The target is immunity protein Imm1 from Actinosynnema, or possibly one domain of it: MVTRLRISHQRGKPILAASVAELDAAIDLISGDSARQECPSMVEITIEEDPYGHAYIDAGIGVEQGFVHLNGPDTYRTTVGDPNAAGTVLYDCCGNGEDVPAREEVPLATVHAVLAAFLAHDGLIPDDHPDLHLSPTG

The starting binder is a nanobody, numbered sequentially along its chain: QVQLAESGGGLVQPGGSLRLSCSASGGTFLIPVMGWYRQAPGKQRELVASIRMFFEGITNYADSVKGRFTISRDNVEKRVYLEMNNLKPEDTAVYYCNAVQPYGEYWGQGTQVTVSS

The two are predicted to dock like this:
Amino acid sequence: MVTRLRISHQRGKPILAASVAELDAAIDLISGDSARQECPSMVEITIEEDPYGHAYIDAGIGVEQGFVHLNGPDTYRTTVGDPNAAGTVLYDCCGNGEDVPAREEVPLATVHAVLAAFLAHDGLIPDDHPDLHLSPTG
Amino acid sequence: QVQLAESGGGLVQPGGSLRLSCSASGGTFLIPVMGWYRQAPGKQRELVASIRMFFEGITNYADSVKGRFTISRDNVEKRVYLEMNNLKPEDTAVYYCNAVQPYGEYWGQGTQVTVSS
Repeated sequence: MVTRLRISHQRGKPILAASVAELDAAIDLISGDSARQECPSMVEITIEEDPYGHAYIDAGIGVEQGFVHLNGPDTYRTTVGDPNAAGTVLYDCCGNGEDVPAREEVPLATVHAVLAAFLAHDGLIPDDHPDLHLSPTG
Repeated sequence: QVQLAESGGGLVQPGGSLRLSCSASGGTFLIPVMGWYRQAPGKQRELVASIRMFFEGITNYADSVKGRFTISRDNVEKRVYLEMNNLKPEDTAVYYCNAVQPYGEYWGQGTQVTVSS
């Protein structure tokens, strides 16, 4: 069985990716869009075959940096770059600015790695994945 | 911290309609999911409806309200609405707005909905 990711982005139809190569190409396309924008773009990534009852990703894909939120089903995890970074960074979600904690920003290579793991594990990234952390209590 | 403000509750006759509204303020972080829960006296809080705040806006409804209730959103204003039609006495409860973030889950103070003759 081949898992397909559905990548919803600001422009055009969702991108389907069934391989790391297709996923990396999609990330590069969106990163290129971000390079031409005032704020880097966000995407939402779901499992094409079952978008409702499973974890899904909201991610920022900038030129050099990005972030990943892994939402549900049971826990919420995020990337963490500098845990002491203060403030927020603005990302573009369908023309609307969304503030993201600066501490969540990581190198884009890390975003590639996390999304590849999401694909490889059919949306069930292991709890011990080195780049994802349980969200700090607010 | 995210703060949630509900409005629109009240007393209505069976078969009537109400529209609940909730706005999120404070906090500078993404809010991927908002929704409504309800709690009747002596019962556990239960999901009524939820909506994903970005992109396609995927919705989820409790079976007991499907076809009667509609959740919608305004992602720019960080608001959600619950249109409640064909209300029944069993819909009587305190309705709570809910928002989920990676850093926590937040609740409004609740708004009473009473369906009675």

Every structure and binding outcome described here came from a model, and none was measured.

The first round introduced Phe55Lys in the binder's CDR2, and the nanobody became a weaker predicted binder. In the starting design, which served as the reference, Phe55 lay against the target's Ser8, His9, Met42, Val43, Glu44, Cys93 and Cys94. With lysine, the model could not place the binder reliably. A positive charge might seem a good match for Glu44, but a thin, flexible chain probably could not replace a broad ring in this partly nonpolar patch.

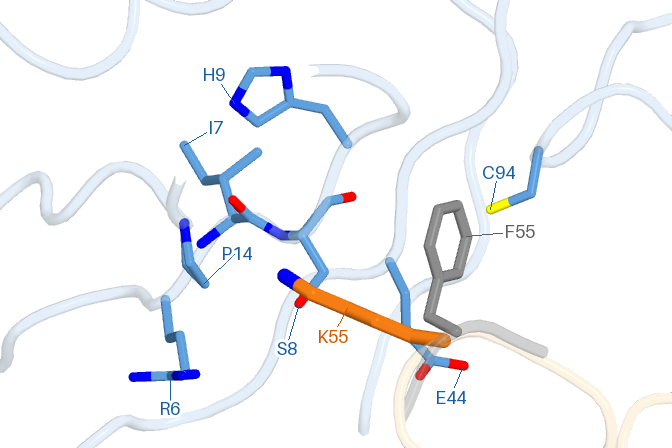
Phe55Lys laid onto the reference pose near the target's Ser8, His9, Glu44 and Cys94, with the old side chain in gray, the new one in orange and target residues in blue. Each close-up shows one of several predicted models, with close polar atoms joined by dashes; a bond that most other predictions lack is treated as absent in the text.

Introducing Phe29Tyr in CDR1 in the second round left predicted binding about where it was. The binder's Phe29 had rested against the target's Pro101, and tyrosine did the same. Aromatic rings sit well on proline, and the added hydroxyl apparently neither helped nor got in the way. The reference kept its phenylalanine.

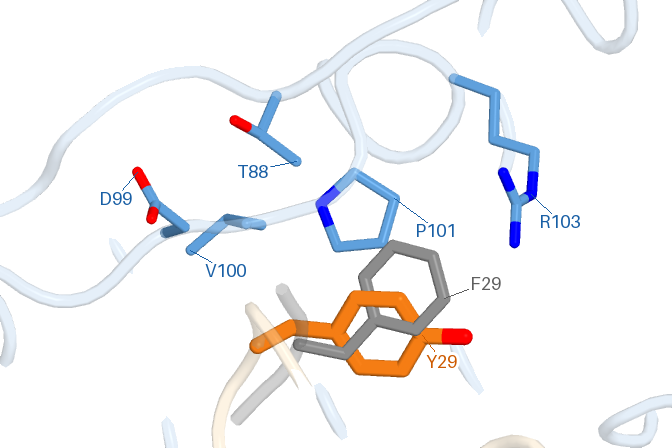
Phe29Tyr beside the target's Thr88, Val100 and Pro101.

If I had to sum up the prediction for round three's Phe55Leu in a word, it would be worse. Leucine kept the position hydrophobic, yet the model no longer settled on a binding arrangement. Greasiness alone was evidently not enough for the patch around the target's Met42, Val43 and Cys94. A shorter, branched side chain probably covered it less well than the flat ring had.

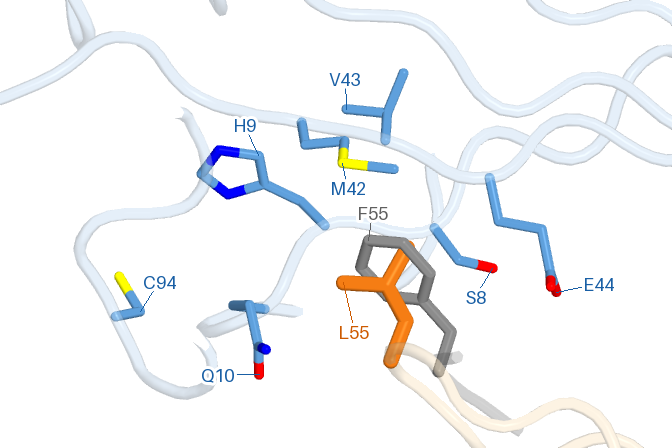
Phe55Leu with the target's Ser8, His9, Met42, Val43 and Cys94.

Once Arg52Val went into CDR2 in round four, the binder was expected to hold less tightly. Its Arg52 had hydrogen-bonded to the backbone of the target's Pro51 and leaned against the target's Tyr56. The valine variant had no dependable pose. Valine is much shorter and has no side-chain hydrogen-bond donor, so it plausibly gave up both interactions at once.

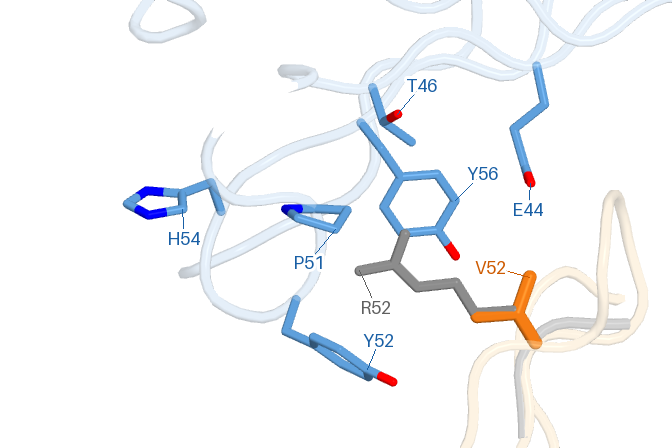
Arg52Val laid onto the reference pose near the target's Pro51, Tyr52 and Tyr56.

Introducing Phe55Tyr in round five lowered predicted binding. The ring that had met the target's Ser8, His9 and Met42 through Glu44 was still there, with only a hydroxyl added, but the binder's placement became uncertain. That oxygen may have lacked room, or been buried without a partner. The same swap had been harmless at binder position 29, which showed how much a conservative edit depends on its surroundings.

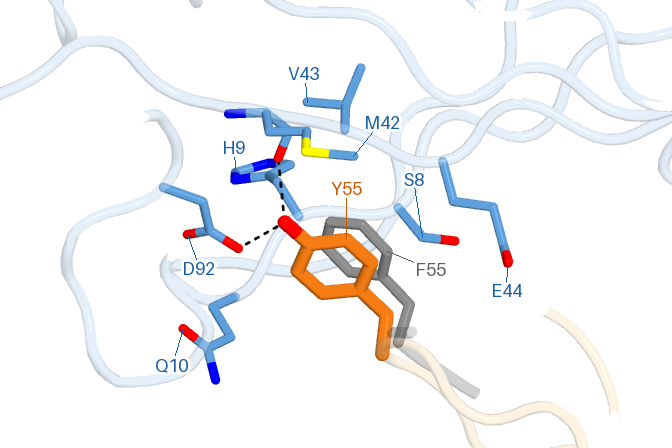
Phe55Tyr among the target's Ser8, His9, Met42, Val43 and Glu44.

In a word, the forecast for round six, Pro32Phe in CDR1, was worse. The binder's Pro32 had touched the target's Asn71, and with phenylalanine no convincing complex emerged. The large ring may have crowded the target's surface, or the loop may have missed the stiffness of proline. The contacts could not separate these explanations.

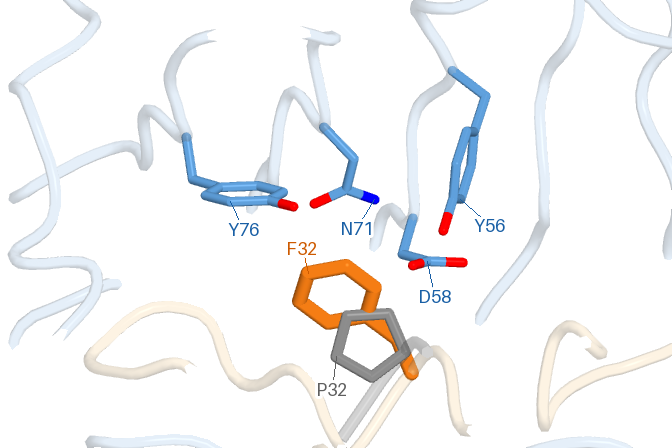
Pro32Phe near the target's Tyr56, Asp58, Asn71 and Tyr76.

With Glu56Asp in CDR2, the seventh round produced a weaker binder in the model. The binder's Glu56 had formed a salt bridge with Arg6, on a strand of the target. Aspartate kept the negative charge, but the variant could not be positioned with confidence. Being one carbon shorter, it may have held that charge too far from the arginine.

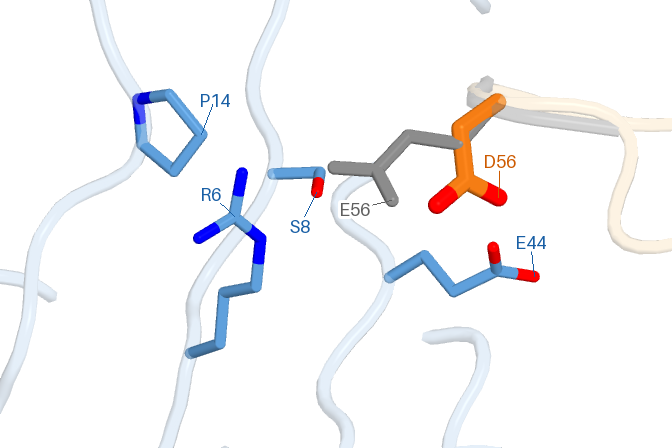
Glu56Asp laid onto the reference pose near the target's Arg6, Ser8 and Pro14.

Introducing Glu56Asn in round eight reduced the computed binding. Asparagine is about as short as aspartate and is uncharged, so it could not reproduce the salt bridge to the target's Arg6, and the pose was again unresolved. Together, the two edits suggested that glutamate's reach mattered here, probably along with its charge. Glu56 stayed in the reference.

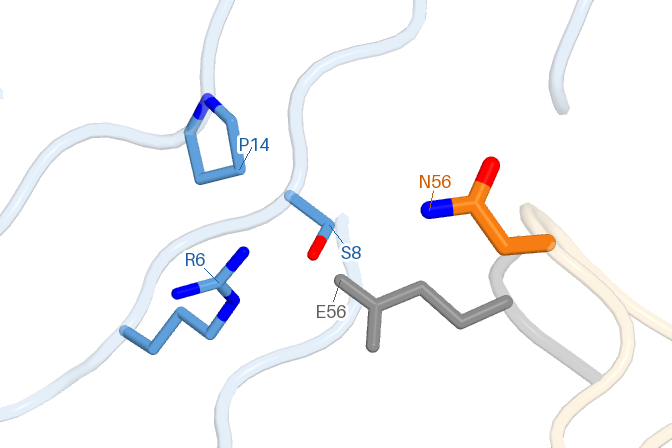
Glu56Asn with the target's Arg6, Ser8 and Pro14.

My one-word summary of the prediction for Phe54Ser, the CDR2 edit of round nine, would be worse. The binder's Phe54 had nestled against the target's Cys93 and Glu98, whereas serine left the model unsure where the binder belonged. A small polar side chain offers little surface to a cysteine sulfur or the carbon stem of a glutamate, so lost packing was the likely cause.

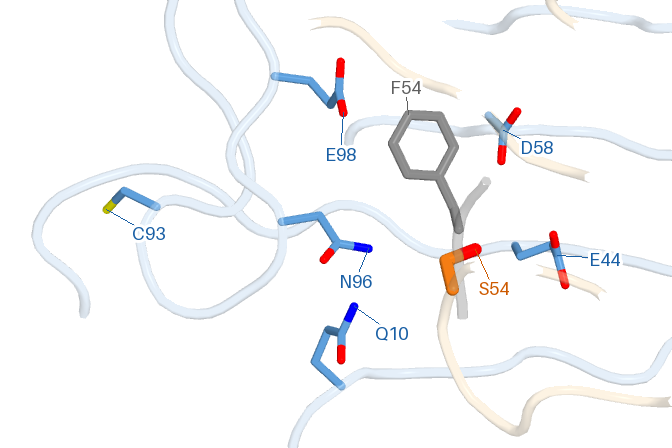
Phe54Ser near the target's Cys93, Asn96 and Glu98.

Once Glu105Asp was introduced in CDR3 in round ten, the nanobody became a tighter predicted binder. Neither the glutamate nor the aspartate kept up any contact with the target. Elsewhere, the binder's Phe29 gained a contact with the target's Thr88. The shorter side chain may have subtly changed how the loops sat, but the contacts did not really explain the gain. This variant became the reference, and Asp105 was carried forward.

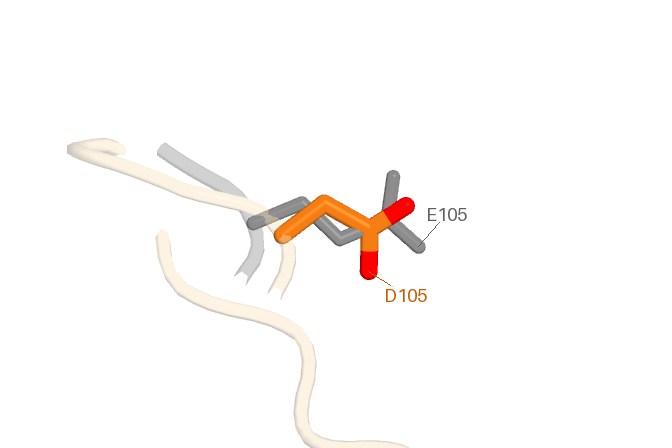
Glu105Asp, with no target residue close enough to be drawn.

Introducing Tyr103Arg in CDR3 in round eleven cut predicted binding sharply. The binder's Tyr103 had pressed against the target's Pro101, Arg103 and Ser135 and hydrogen-bonded to the target's Glu104. With arginine, the model found no trustworthy arrangement. Although arginine could in principle pair with that glutamate, it removed the aromatic ring and brought a positive charge close to the target's own Arg103. Either could have contributed.

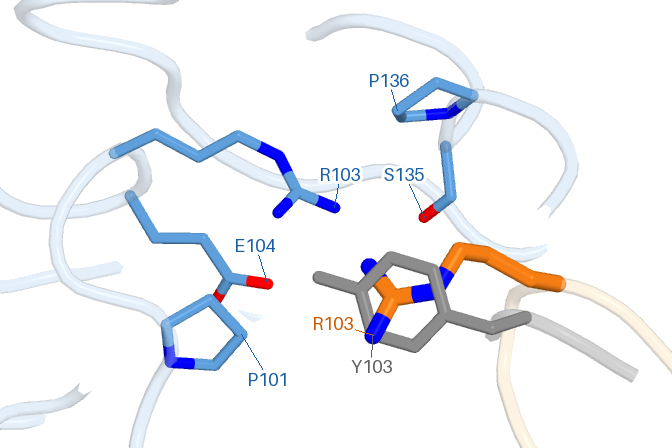
Tyr103Arg laid onto the reference pose near the target's Pro101, Arg103, Glu104 and Ser135.

Summed up briefly, the modelled result of Phe55Gly in round twelve was much worse. Glycine removed the whole side chain that had spanned the target's surface from Ser8 and His9 to Cys93 and Cys94, and no well-defined complex remained. The edit presumably left that patch uncovered, and it may also have loosened CDR2.

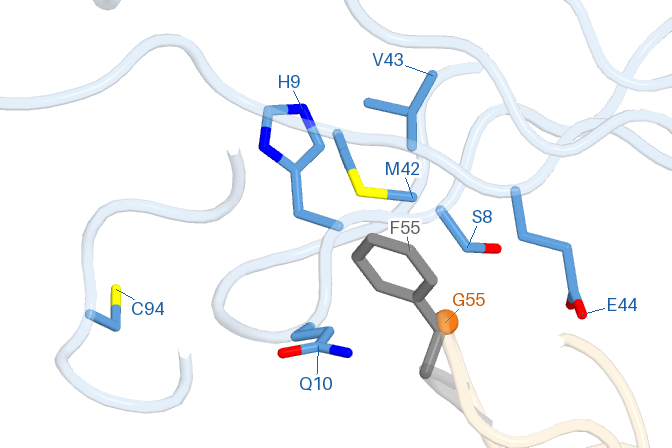
Phe55Gly with the target's Ser8, His9, Met42, Val43 and Cys94.

Once round thirteen brought in Gln101Asn in CDR3, the binder was predicted to bind far more tightly. Its Gln101 had made no lasting contact with the target, whereas Asn101 formed a hydrogen bond involving backbone with the target's Thr137. The neighboring binder residue, Pro102, also gained hydrogen bonds to Thr137, including a backbone-to-backbone one, and the binder's Tyr103 gained one to the target's His69. In exchange, Tyr103 stopped touching the target's Arg103 and Ser135, and the binder's Pro32 left the target's Asn71.

Asparagine often stabilizes turns, so it may have helped CDR3 take a shape that lined up with the tail of the target. The variant, carrying both Asn101 and Asp105, became the reference.

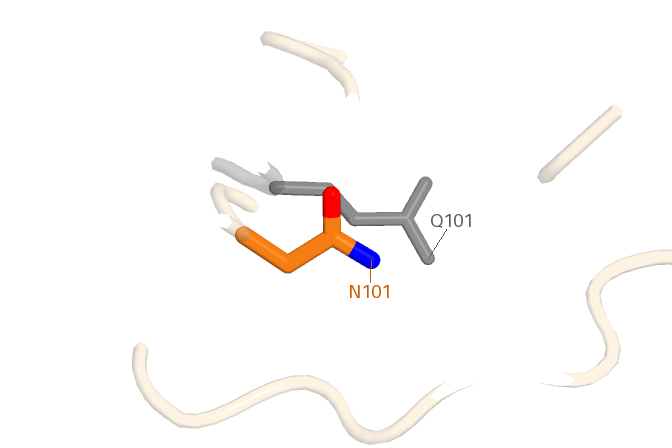
Gln101Asn, with no target residue near enough to appear.

Introducing Pro102Leu in CDR3 in round fourteen lowered the expected binding by a wide margin. Like the proline, leucine sat against the target's His69, Tyr76 and Thr78 and kept a backbone hydrogen bond to Ser135. It even added packing with Ser135, while the binder's Leu30 picked up the target's Phe67. However, the hydrogen bonds from binder positions 101 and 102 to Thr137 disappeared, and the binder's Tyr103 lost its hold on His69. Proline's rigid ring had probably kept the loop aligned for those bonds, and extra packing did not compensate.

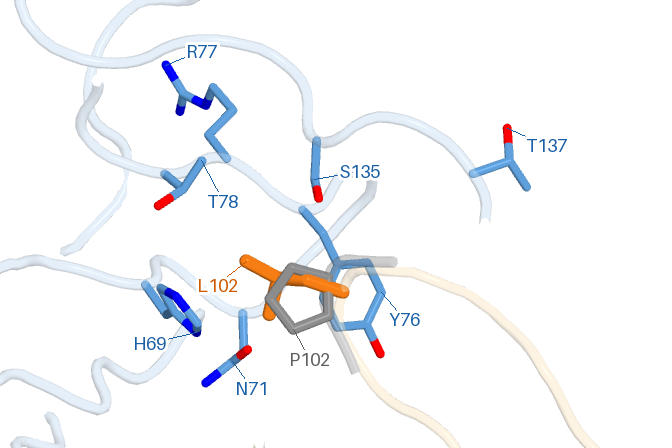
Pro102Leu among the target's His69, Tyr76, Thr78, Ser135 and Thr137.

The short verdict on Val100Phe, the CDR3 edit of round fifteen, was a far worse prediction. Both the valine and the phenylalanine contacted the target's Tyr76, so the damage showed up next door, where the binder's Asn101 and Pro102 lost their hydrogen bonds to the target's Thr137. The bulkier ring may have nudged the loop and the target's tail apart. As in the previous round, a large predicted loss came with the breaking of those bonds.

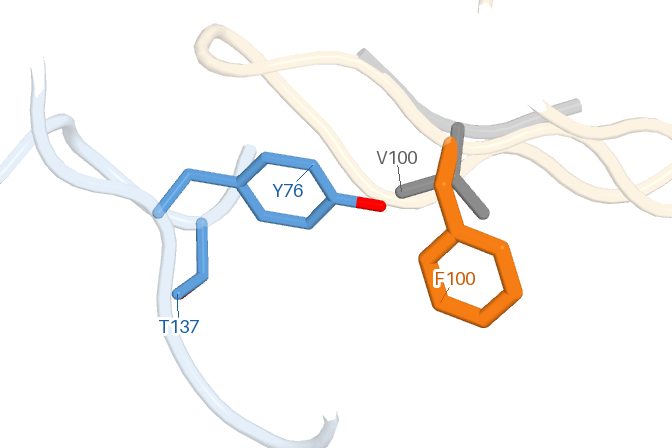
Val100Phe beside the target's Tyr76 and Thr137.

Once Phe55Pro was introduced in round sixteen, the binder became far weaker by the model's estimate. The ring that had covered the target's Met42, Val43 and their neighbors was gone, and the binder could not be placed with any certainty. Proline is compact and constrains the backbone, so it may have both exposed the patch and bent CDR2. Like the other replacements here, it seemed unable to match phenylalanine's size and shape.

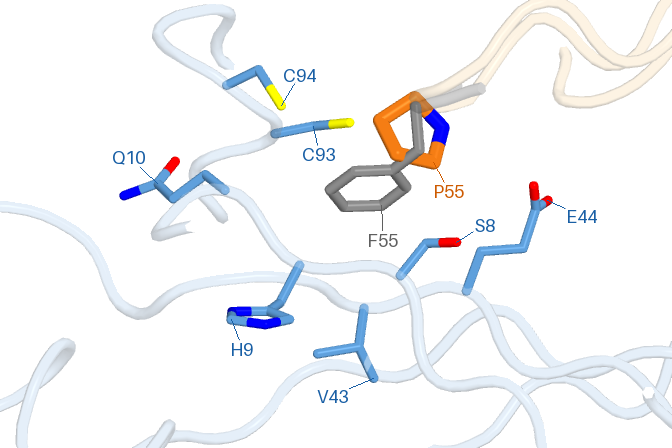
Phe55Pro laid onto the reference pose near the target's Ser8, His9, Val43, Cys93 and Cys94.

The best design overall carried Gln101Asn and Glu105Asp. It was predicted to bind far better than the starting nanobody, with an interface modelled at moderate confidence: QVQLAESGGGLVQPGGSLRLSCSASGGTFLIPVMGWYRQAPGKQRELVASIRMFFEGITNYADSVKGRFTISRDNVEKRVYLEMNNLKPEDTAVYYCNAVNPYGDYWGQGTQVTVSS

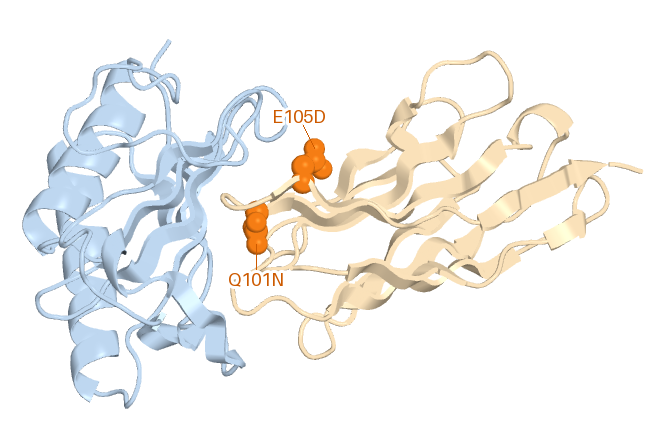
The whole final complex, with the target in pale blue, the binder in pale orange and the side chains that differ from the start as orange spheres.

In CDR2, the predictions favored phenylalanine at binder position 55, over the target's Ser8, His9, Met42 through Glu44, Cys93 and Cys94, where even tyrosine and leucine fell short. They also favored a large ring at 54 against the target's Cys93 and Glu98, a full-length glutamate at 56 for the target's Arg6, and arginine at 52 for the target's Pro51 backbone and Tyr56.

In CDR3, they favored a loop shaped to hydrogen-bond with the target's Ser135 and Thr137. That meant a compact valine at binder position 100, asparagine at 101, proline at 102, and tyrosine at 103 to reach the target's His69 and Glu104. Aspartate was preferred to glutamate at 105, apparently through an indirect effect. In CDR1, either phenylalanine or tyrosine at 29 suited the target's Pro101, and proline beat phenylalanine at 32. The binder's Leu30 and Ile58 also touched the target, and its Lys78 formed a salt bridge with the target's Glu98, but none of these was varied.

The predictions argued against shrinking the CDR2 contact residues, trading the rings at 55 or 103 for positive charges, and adding bulk at 32, 100 or 102. Both gains came instead from shortening a CDR3 side chain that had no steady contact with the target, while leaving the main contact residues in place.